Designing a nanobody against an archaeal thioredoxin-like fold domain-containing protein

Target sequence: MHNAKISSHRLPHVPHRLELFISNCPLCRKTRAMIELGKCAGCSFTIHDLSKNFYAVEELVKKYQIRSVPTLIIDGKIKIEGVPTFTFICDENLYRILEEKYAFNP

Starting nanobody, the binder, numbered sequentially along its chain: QVQLVESGGGLVRTGGSLRLSCAASGSNSRIYGAKWYRQAPGLQREWIATIDSEDRVRYASSVEGRFTGSRENEETVYLYLNNLEPEDTAVYYCEVTILGTYESYWGQGTQVTVSS

Co-folded model of the target and the binder:
Amino acid sequence: MHNAKISSHRLPHVPHRLELFISNCPLCRKTRAMIELGKCAGCSFTIHDLSKNFYAVEELVKKYQIRSVPTLIIDGKIKIEGVPTFTFICDENLYRILEEKYAFNP
Amino acid sequence: QVQLVESGGGLVRTGGSLRLSCAASGSNSRIYGAKWYRQAPGLQREWIATIDSEDRVRYASSVEGRFTGSRENEETVYLYLNNLEPEDTAVYYCEVTILGTYESYWGQGTQVTVSS
Repeated sequence: MHNAKISSHRLPHVPHRLELFISNCPLCRKTRAMIELGKCAGCSFTIHDLSKNFYAVEELVKKYQIRSVPTLIIDGKIKIEGVPTFTFICDENLYRILEEKYAFNP
Repeated sequence: QVQLVESGGGLVRTGGSLRLSCAASGSNSRIYGAKWYRQAPGLQREWIATIDSEDRVRYASSVEGRFTGSRENEETVYLYLNNLEPEDTAVYYCEVTILGTYESYWGQGTQVTVSS
């Protein structure tokens, strides 16, 4: 018989700050839905809608050098342009991979 | 257009169980993902569960271990409520995101009442 099941110890949840830059476009709605469904409950998620509040978000657009929509900023240091090509899930290994692949310095 | 109907609510005693259903109908009624919420009188609406596009389910801490979400098919999701307590008394709502348009729709709600 095989050994006892692997104990699922929860790693401490690391809250992530998610900021999605969008306009009124279908790809932006898809990206928003992917993130809403995949994020951890403890993560913050802020929508910056350039079509509604451009002047309110202008400083962030400059800071993060937003060049297209949708664009996702994670923790101020990861930038993902376009619709994610990966499944967005609540998994710290995902965030580690994203930092390696999409890191940027504002 | 898309219409949602929640059902399965009712009166149940403490420790009882219910199965809530949220069914989409109309043109373009395939569910990309869904969320369950509840609202007791005089309180703010509370998120309780999310079913994503790959049928992974996440729960609020207040219900984790007692509630189970699932997708029956492309147009219907369930929420199983187990070990119910009086503080679970609320109107339960589903919010679904429709595949293709990625627009969200709300159901009208279903009442769950848990008696001592």

All structures and effects on binding described here are computed predictions, not measurements.

Design 1. The variant with Y32N in CDR1 and R56G in CDR2 is predicted to bind far worse than its parent, the starting nanobody. Y32 rests against the target's helical A33 and L37, while R56 only grazes target I89. The variant has no reliable pose. Replacing a ring with a small polar amide may uncover that hydrophobic patch, although the paired changes cannot be separated. The parent stays.

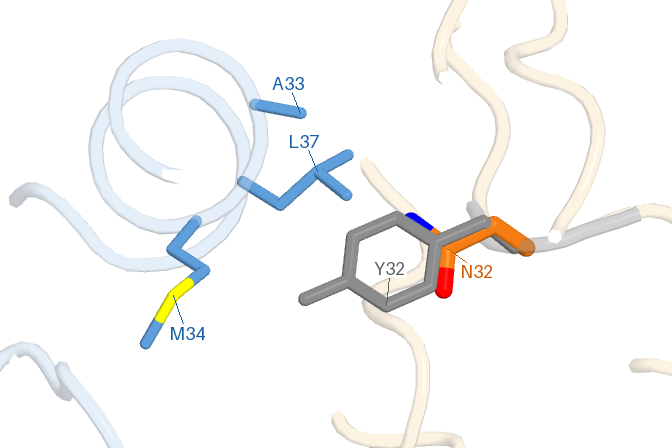
Y32N on the parent's pose near target A33, M34 and L37, with the old side chain gray, the new one orange and target residues blue. Each close-up shows one of several predicted models, with close polar atoms joined by dashes; only those that persist from model to model count as bonds in the text.

Design 2. D52L and R58Q, both in CDR2, are likely beneficial for binding. D52 hardly reaches target L37, whereas L52 packs against it, a more natural partner than a carboxylate. R58 hydrogen-bonds to the backbone of target L37 and K39; Q58 instead bonds to the backbone of target C90 and lies against I89. As the pose shifts, binder Y32 gains target M34 and binder K35 gains target L37, but K35 loses its salt bridge to target E36 and binder T101 its backbone hydrogen bond to target R29. Both changes enter the new parent.

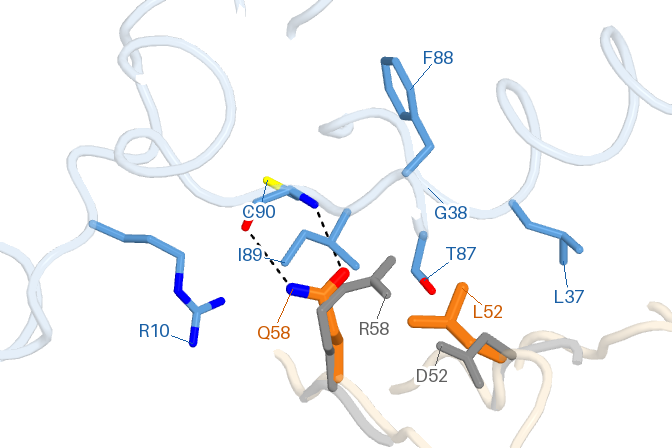
D52L and R58Q near target L37, I89 and C90, with the old binder laid onto the new pose.

Design 3. Think of R56L in CDR2 with Y102W in CDR3 as neutral for predicted binding. L56 reaches target I89, where R56 has no lasting contact. W102 covers the same target residues as Y102: R29, K30 and A33. Either ring appears to suit this stretch of helix, and the added hydrophobic bulk brings no net gain. Neither change is kept.

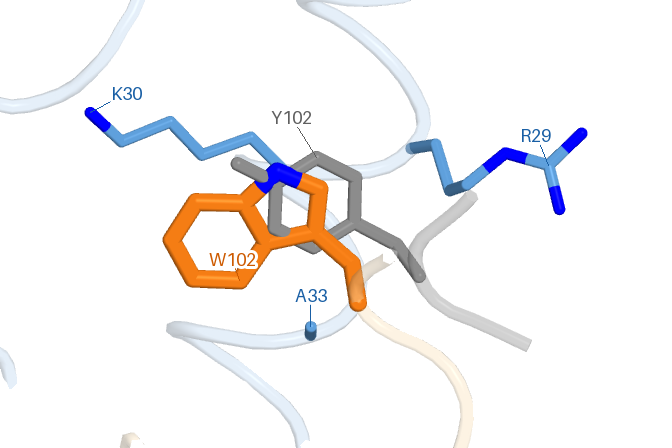
Y102W beside target R29, K30 and A33.

Design 4. The sequence containing E54D in CDR2 is predicted to bind more tightly. In the parent, E54 has lost its original hold on target T87. D54 hydrogen-bonds to that loop residue and nestles against it, and a shift in pose brings binder L52 onto target I89. With the charge unchanged, the gain probably comes from a shorter side chain placing its carboxylate better. This design becomes the parent.

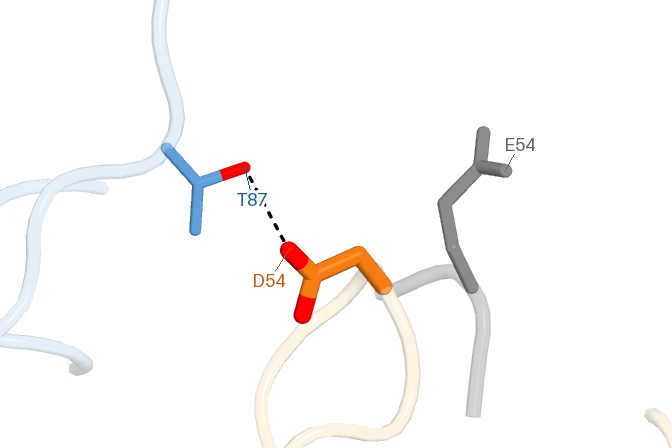
E54D beside target T87.

Design 5. With T97V in CDR3, the modelled grip on the target neither tightens nor loosens. Threonine and valine are similar in shape, and each only brushes target A33. Exchanging a hydroxyl for a methyl seems to matter little at so light a contact. T97 is retained.

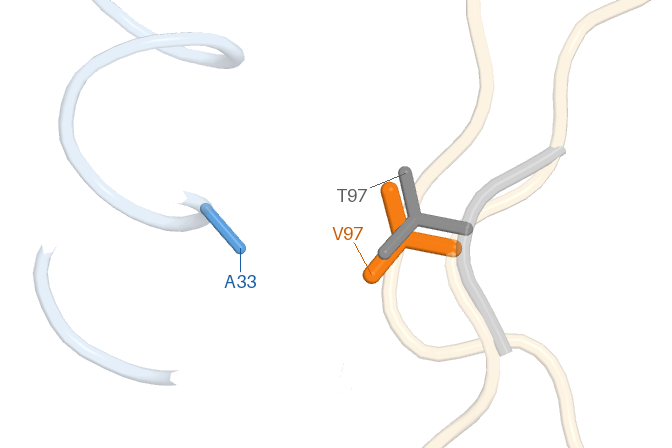
T97V beside target A33.

Design 6. The D54P variant is predicted to bind far worse. The hydrogen bond and packing between D54 and target T87 disappear, P54 finds no stable partner, and the pose moves. Proline has no polar side chain to make that bond and also restricts the CDR2 backbone, so either effect could contribute. D54 stays.

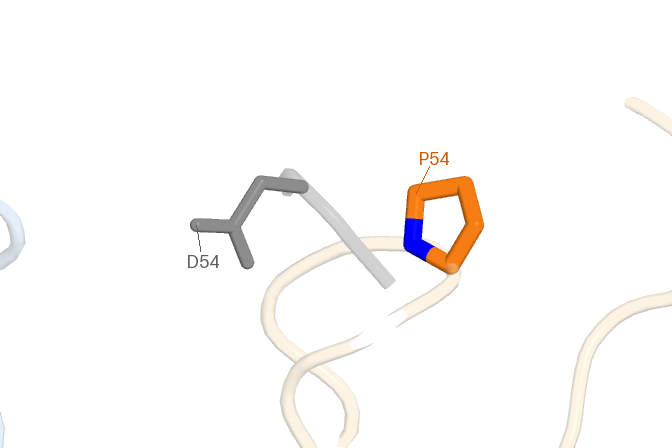
D54P, with the old binder laid onto the new pose and no target residue close enough to draw.

Design 7. Y32G with R56V is likely very detrimental to binding. In the parent, Y32 covers target M34 and L37, and R56 leans on target I89; the variant cannot be placed with confidence. Since design 3 tolerates leucine at binder position 56, the missing ring is the stronger suspect, though valine is not tested alone. Both changes are dropped.

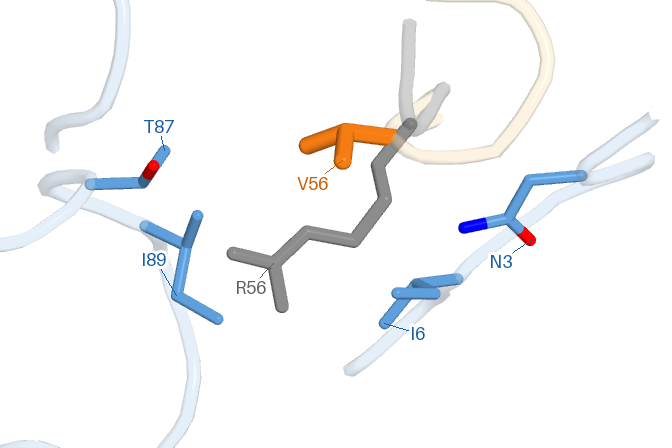
R56V on the parent's pose near target T87 and I89.

Design 8. Think of Y59D in CDR2 as leaving predicted binding about where it was. Y59 has no persistent contact, while D59 forms a salt bridge with target K5. Binder R56 also moves from target I89 to T87, where it packs and hydrogen-bonds. A peripheral salt bridge may repay little more than the cost of taking its charges out of water. The parent is unchanged.

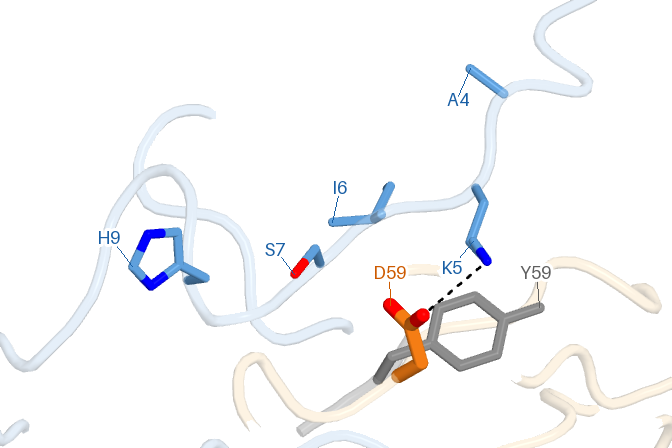
Y59D near target K5 and its neighbors A4, I6 and S7.

Design 9. The sequence containing K35M in CDR1 is expected to bind much more loosely. K35 lays its hydrocarbon stem against target L37 and hydrogen-bonds to the backbone of target E36. Methionine offers a similar stem without the amino group, and no dependable pose emerges. This suggests that the charged, hydrogen-bonding tip matters. K35 remains.

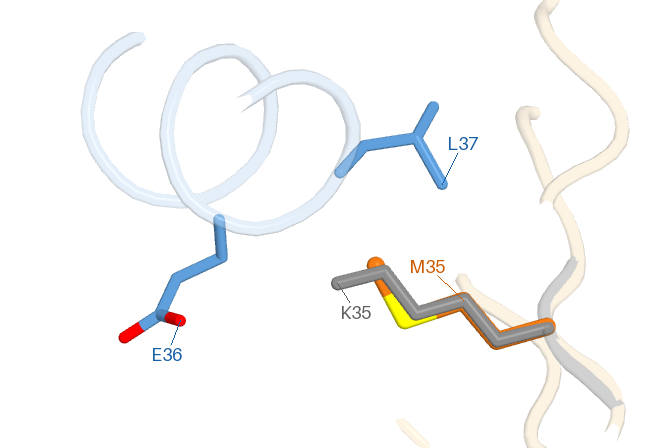
K35M on the parent's pose beside target E36 and L37.

Design 10. With Y32G and Y102Q, the modelled grip loosens drastically. The changes remove rings from two parts of the target helix: Y32 from M34 and L37, and Y102 from K30 and A33. No convincing pose remains. Because Y32G also appears in the much weaker prediction for design 7, this result says little about Y102Q itself. Neither is carried forward.

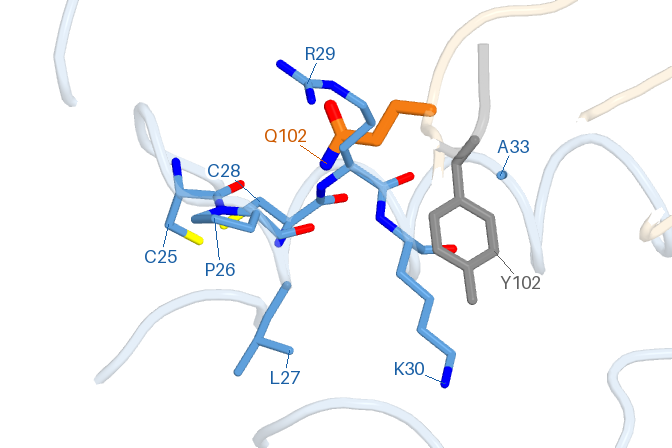
Y102Q on the parent's pose near target R29, K30 and A33.

Design 11. The variant with K35L and D54T is predicted to bind far worse, and its pose is uncertain. Leucine cannot reproduce the hydrogen bond from K35 to the target's E36 backbone, and threonine lacks the carboxylate that D54 presents to target T87. Design 9 suggests that losing the lysine could suffice, leaving the effect of D54T unknown. The parent stands.

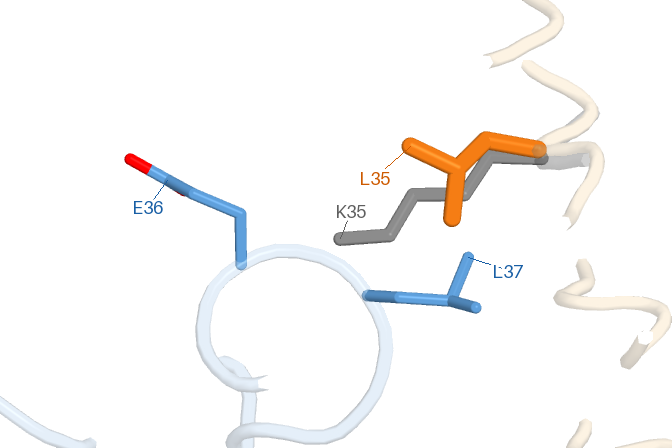
K35L on the parent's pose beside target E36 and L37.

Design 12. L52V with V57I, both in CDR2, is likely to harm binding severely. L52 spans target L37 and I89; the shorter V52 meets L37 and T87 instead. I57 skims target I89, where V57 makes no regular contact. In the shifted pose, binder R56 gains target T87, but D54 loses its hydrogen bond to that residue and Q58 its packing on target C90. These conservative changes seem to unseat CDR2 from the target loop, and both are discarded.

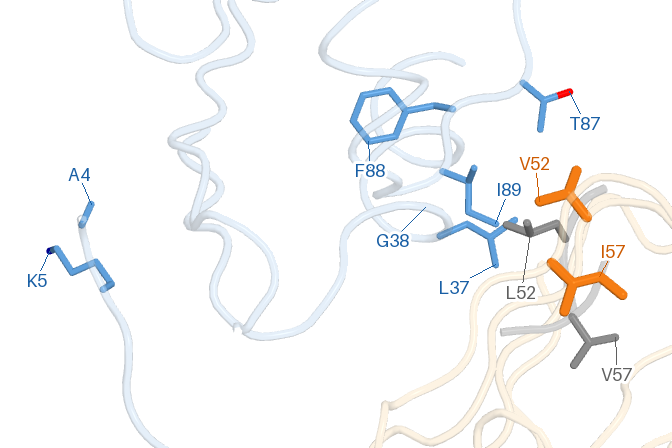
L52V and V57I near target L37, T87 and I89.

Design 13. Think of G33Y in CDR1 with Q58W as a major downgrade in predicted binding. G33 lies just within reach of target L37, and Q58 sits against target C90, bonding to its backbone. The variant yields no trustworthy pose. Either large ring could crowd the interface, and tryptophan may be unable to keep the glutamine's hydrogen bond. The parent is retained.

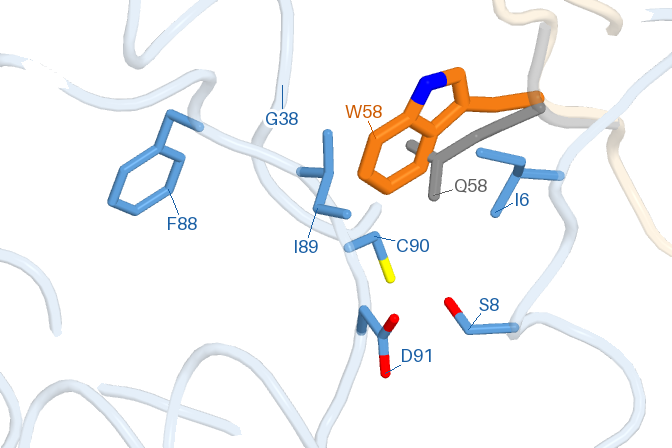
Q58W on the parent's pose near target F88, I89 and C90.

Design 14. The sequence containing Y32F and, in CDR2, S53P is predicted to bind more tightly. F32 keeps the tyrosine's contacts with target M34 and L37 and adds A33. P53 presses on target L37, which S53 only grazes. The pose adjusts, bringing binder L52 onto target T87 and framework E64 into a salt bridge with target R10. Both changes remove a hydroxyl beside a nonpolar patch, which plausibly helps, but neither can claim the credit alone. This is the new parent.

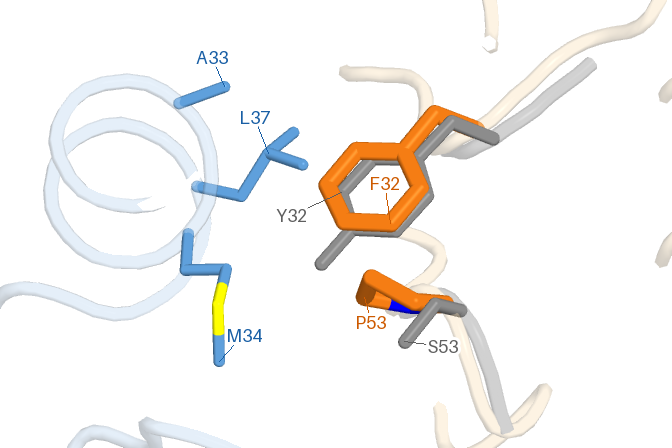
Y32F and S53P beside target A33, M34 and L37.

Design 15. With L52R and the CDR3 change T101V, the modelled grip loosens sharply. L52 fits among target L37, T87 and I89. In a different pose, R52 hydrogen-bonds to the backbone of target E36 and L37 and brings its positive charge close to target K39. Binder position 101 merely trades a faint contact with target R29 for one with K30. Lost packing and charge repulsion at position 52 are the likelier causes. Neither change is kept.

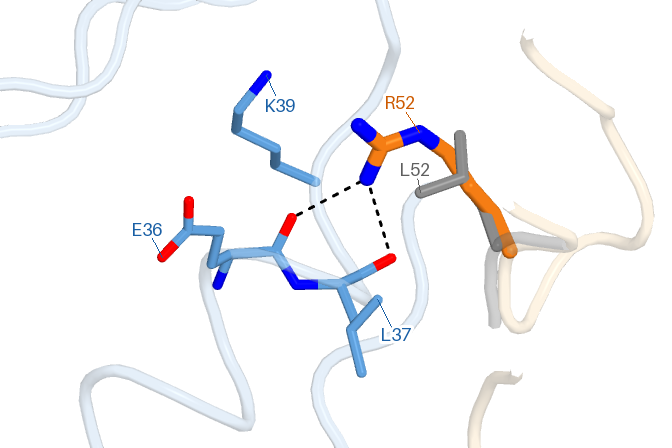
L52R near target E36, L37 and K39, with the old binder laid onto the new pose.

Design 16. The G33S variant is predicted to bind far worse, with no credible pose. G33 has only a glancing contact with target L37, which does not explain so large an effect. There may be no room for a side chain, or CDR1 may need a backbone conformation that favors glycine. Either reading also fits design 13. G33 stays.

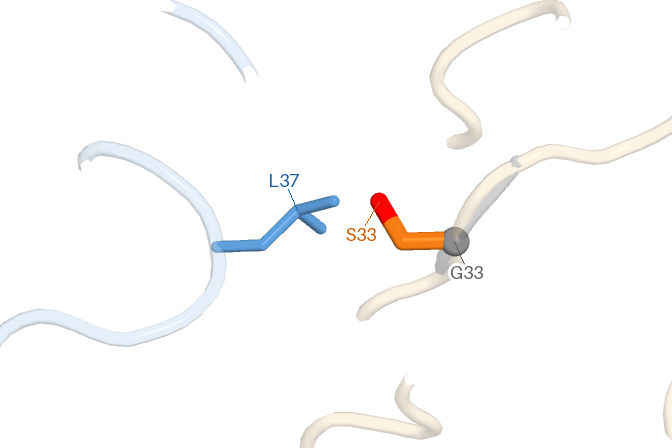
G33S on the parent's pose beside target L37.

Design 17. P53A with T97A is likely very detrimental to binding. A53 loses the proline's packing on target L37, and A97 brushes only target A33, where T97 also reaches L37. Binder L52 leaves target T87, the salt bridge from binder E64 to target R10 breaks, and binder K35 approaches the like-charged target K39. Binder R56 gains packing and a hydrogen bond at target T87, apparently too little compensation. Thinner cover over target L37 may explain the loss. The parent remains.

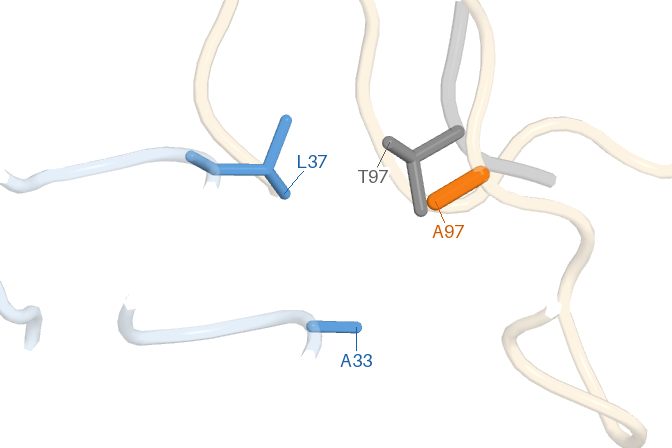
T97A beside target A33 and L37.

The best overall is design 14, which carries Y32F, D52L, S53P, E54D and R58Q. It has a confidently modelled interface and is predicted to bind far better than the starting nanobody.

Final sequence: QVQLVESGGGLVRTGGSLRLSCAASGSNSRIFGAKWYRQAPGLQREWIATILPDDRVQYASSVEGRFTGSRENEETVYLYLNNLEPEDTAVYYCEVTILGTYESYWGQGTQVTVSS

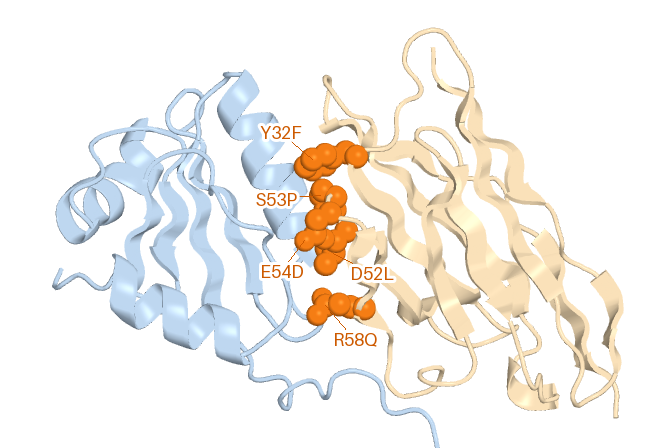
The final complex, with the target pale blue, the binder pale orange and the side chains that differ from the start as orange spheres.

The predictions favor a binder that surrounds the target's helical L37 with nonpolar surface. An aromatic ring at binder position 32 covers it along with target A33 and M34, while binder T50, L52, P53 and the stem of K35 complete the enclosure. Leucine at 52 also reaches the target loop at T87 and I89. Farther along the helix, tyrosine or tryptophan at binder position 102 suits target R29, K30 and A33.

Around this core, the predictions favor well-placed polar groups: lysine at binder position 35 for the target's E36 backbone, aspartate at 54 for target T87, and glutamine at 58 for the target's C90 backbone. Binder R56 against target I89 and E64 paired with target R10 add outlying contacts, though a new contact at the edge does not by itself promise better predicted binding.

The clearest things to avoid, each seen in a single change, are replacing binder G33 even with serine, exchanging K35 for a nonpolar residue, and putting proline at 54. Paired changes also argue, less directly, against removing the ring at 32, placing valine or arginine at 52, and trimming P53 and T97 to alanine.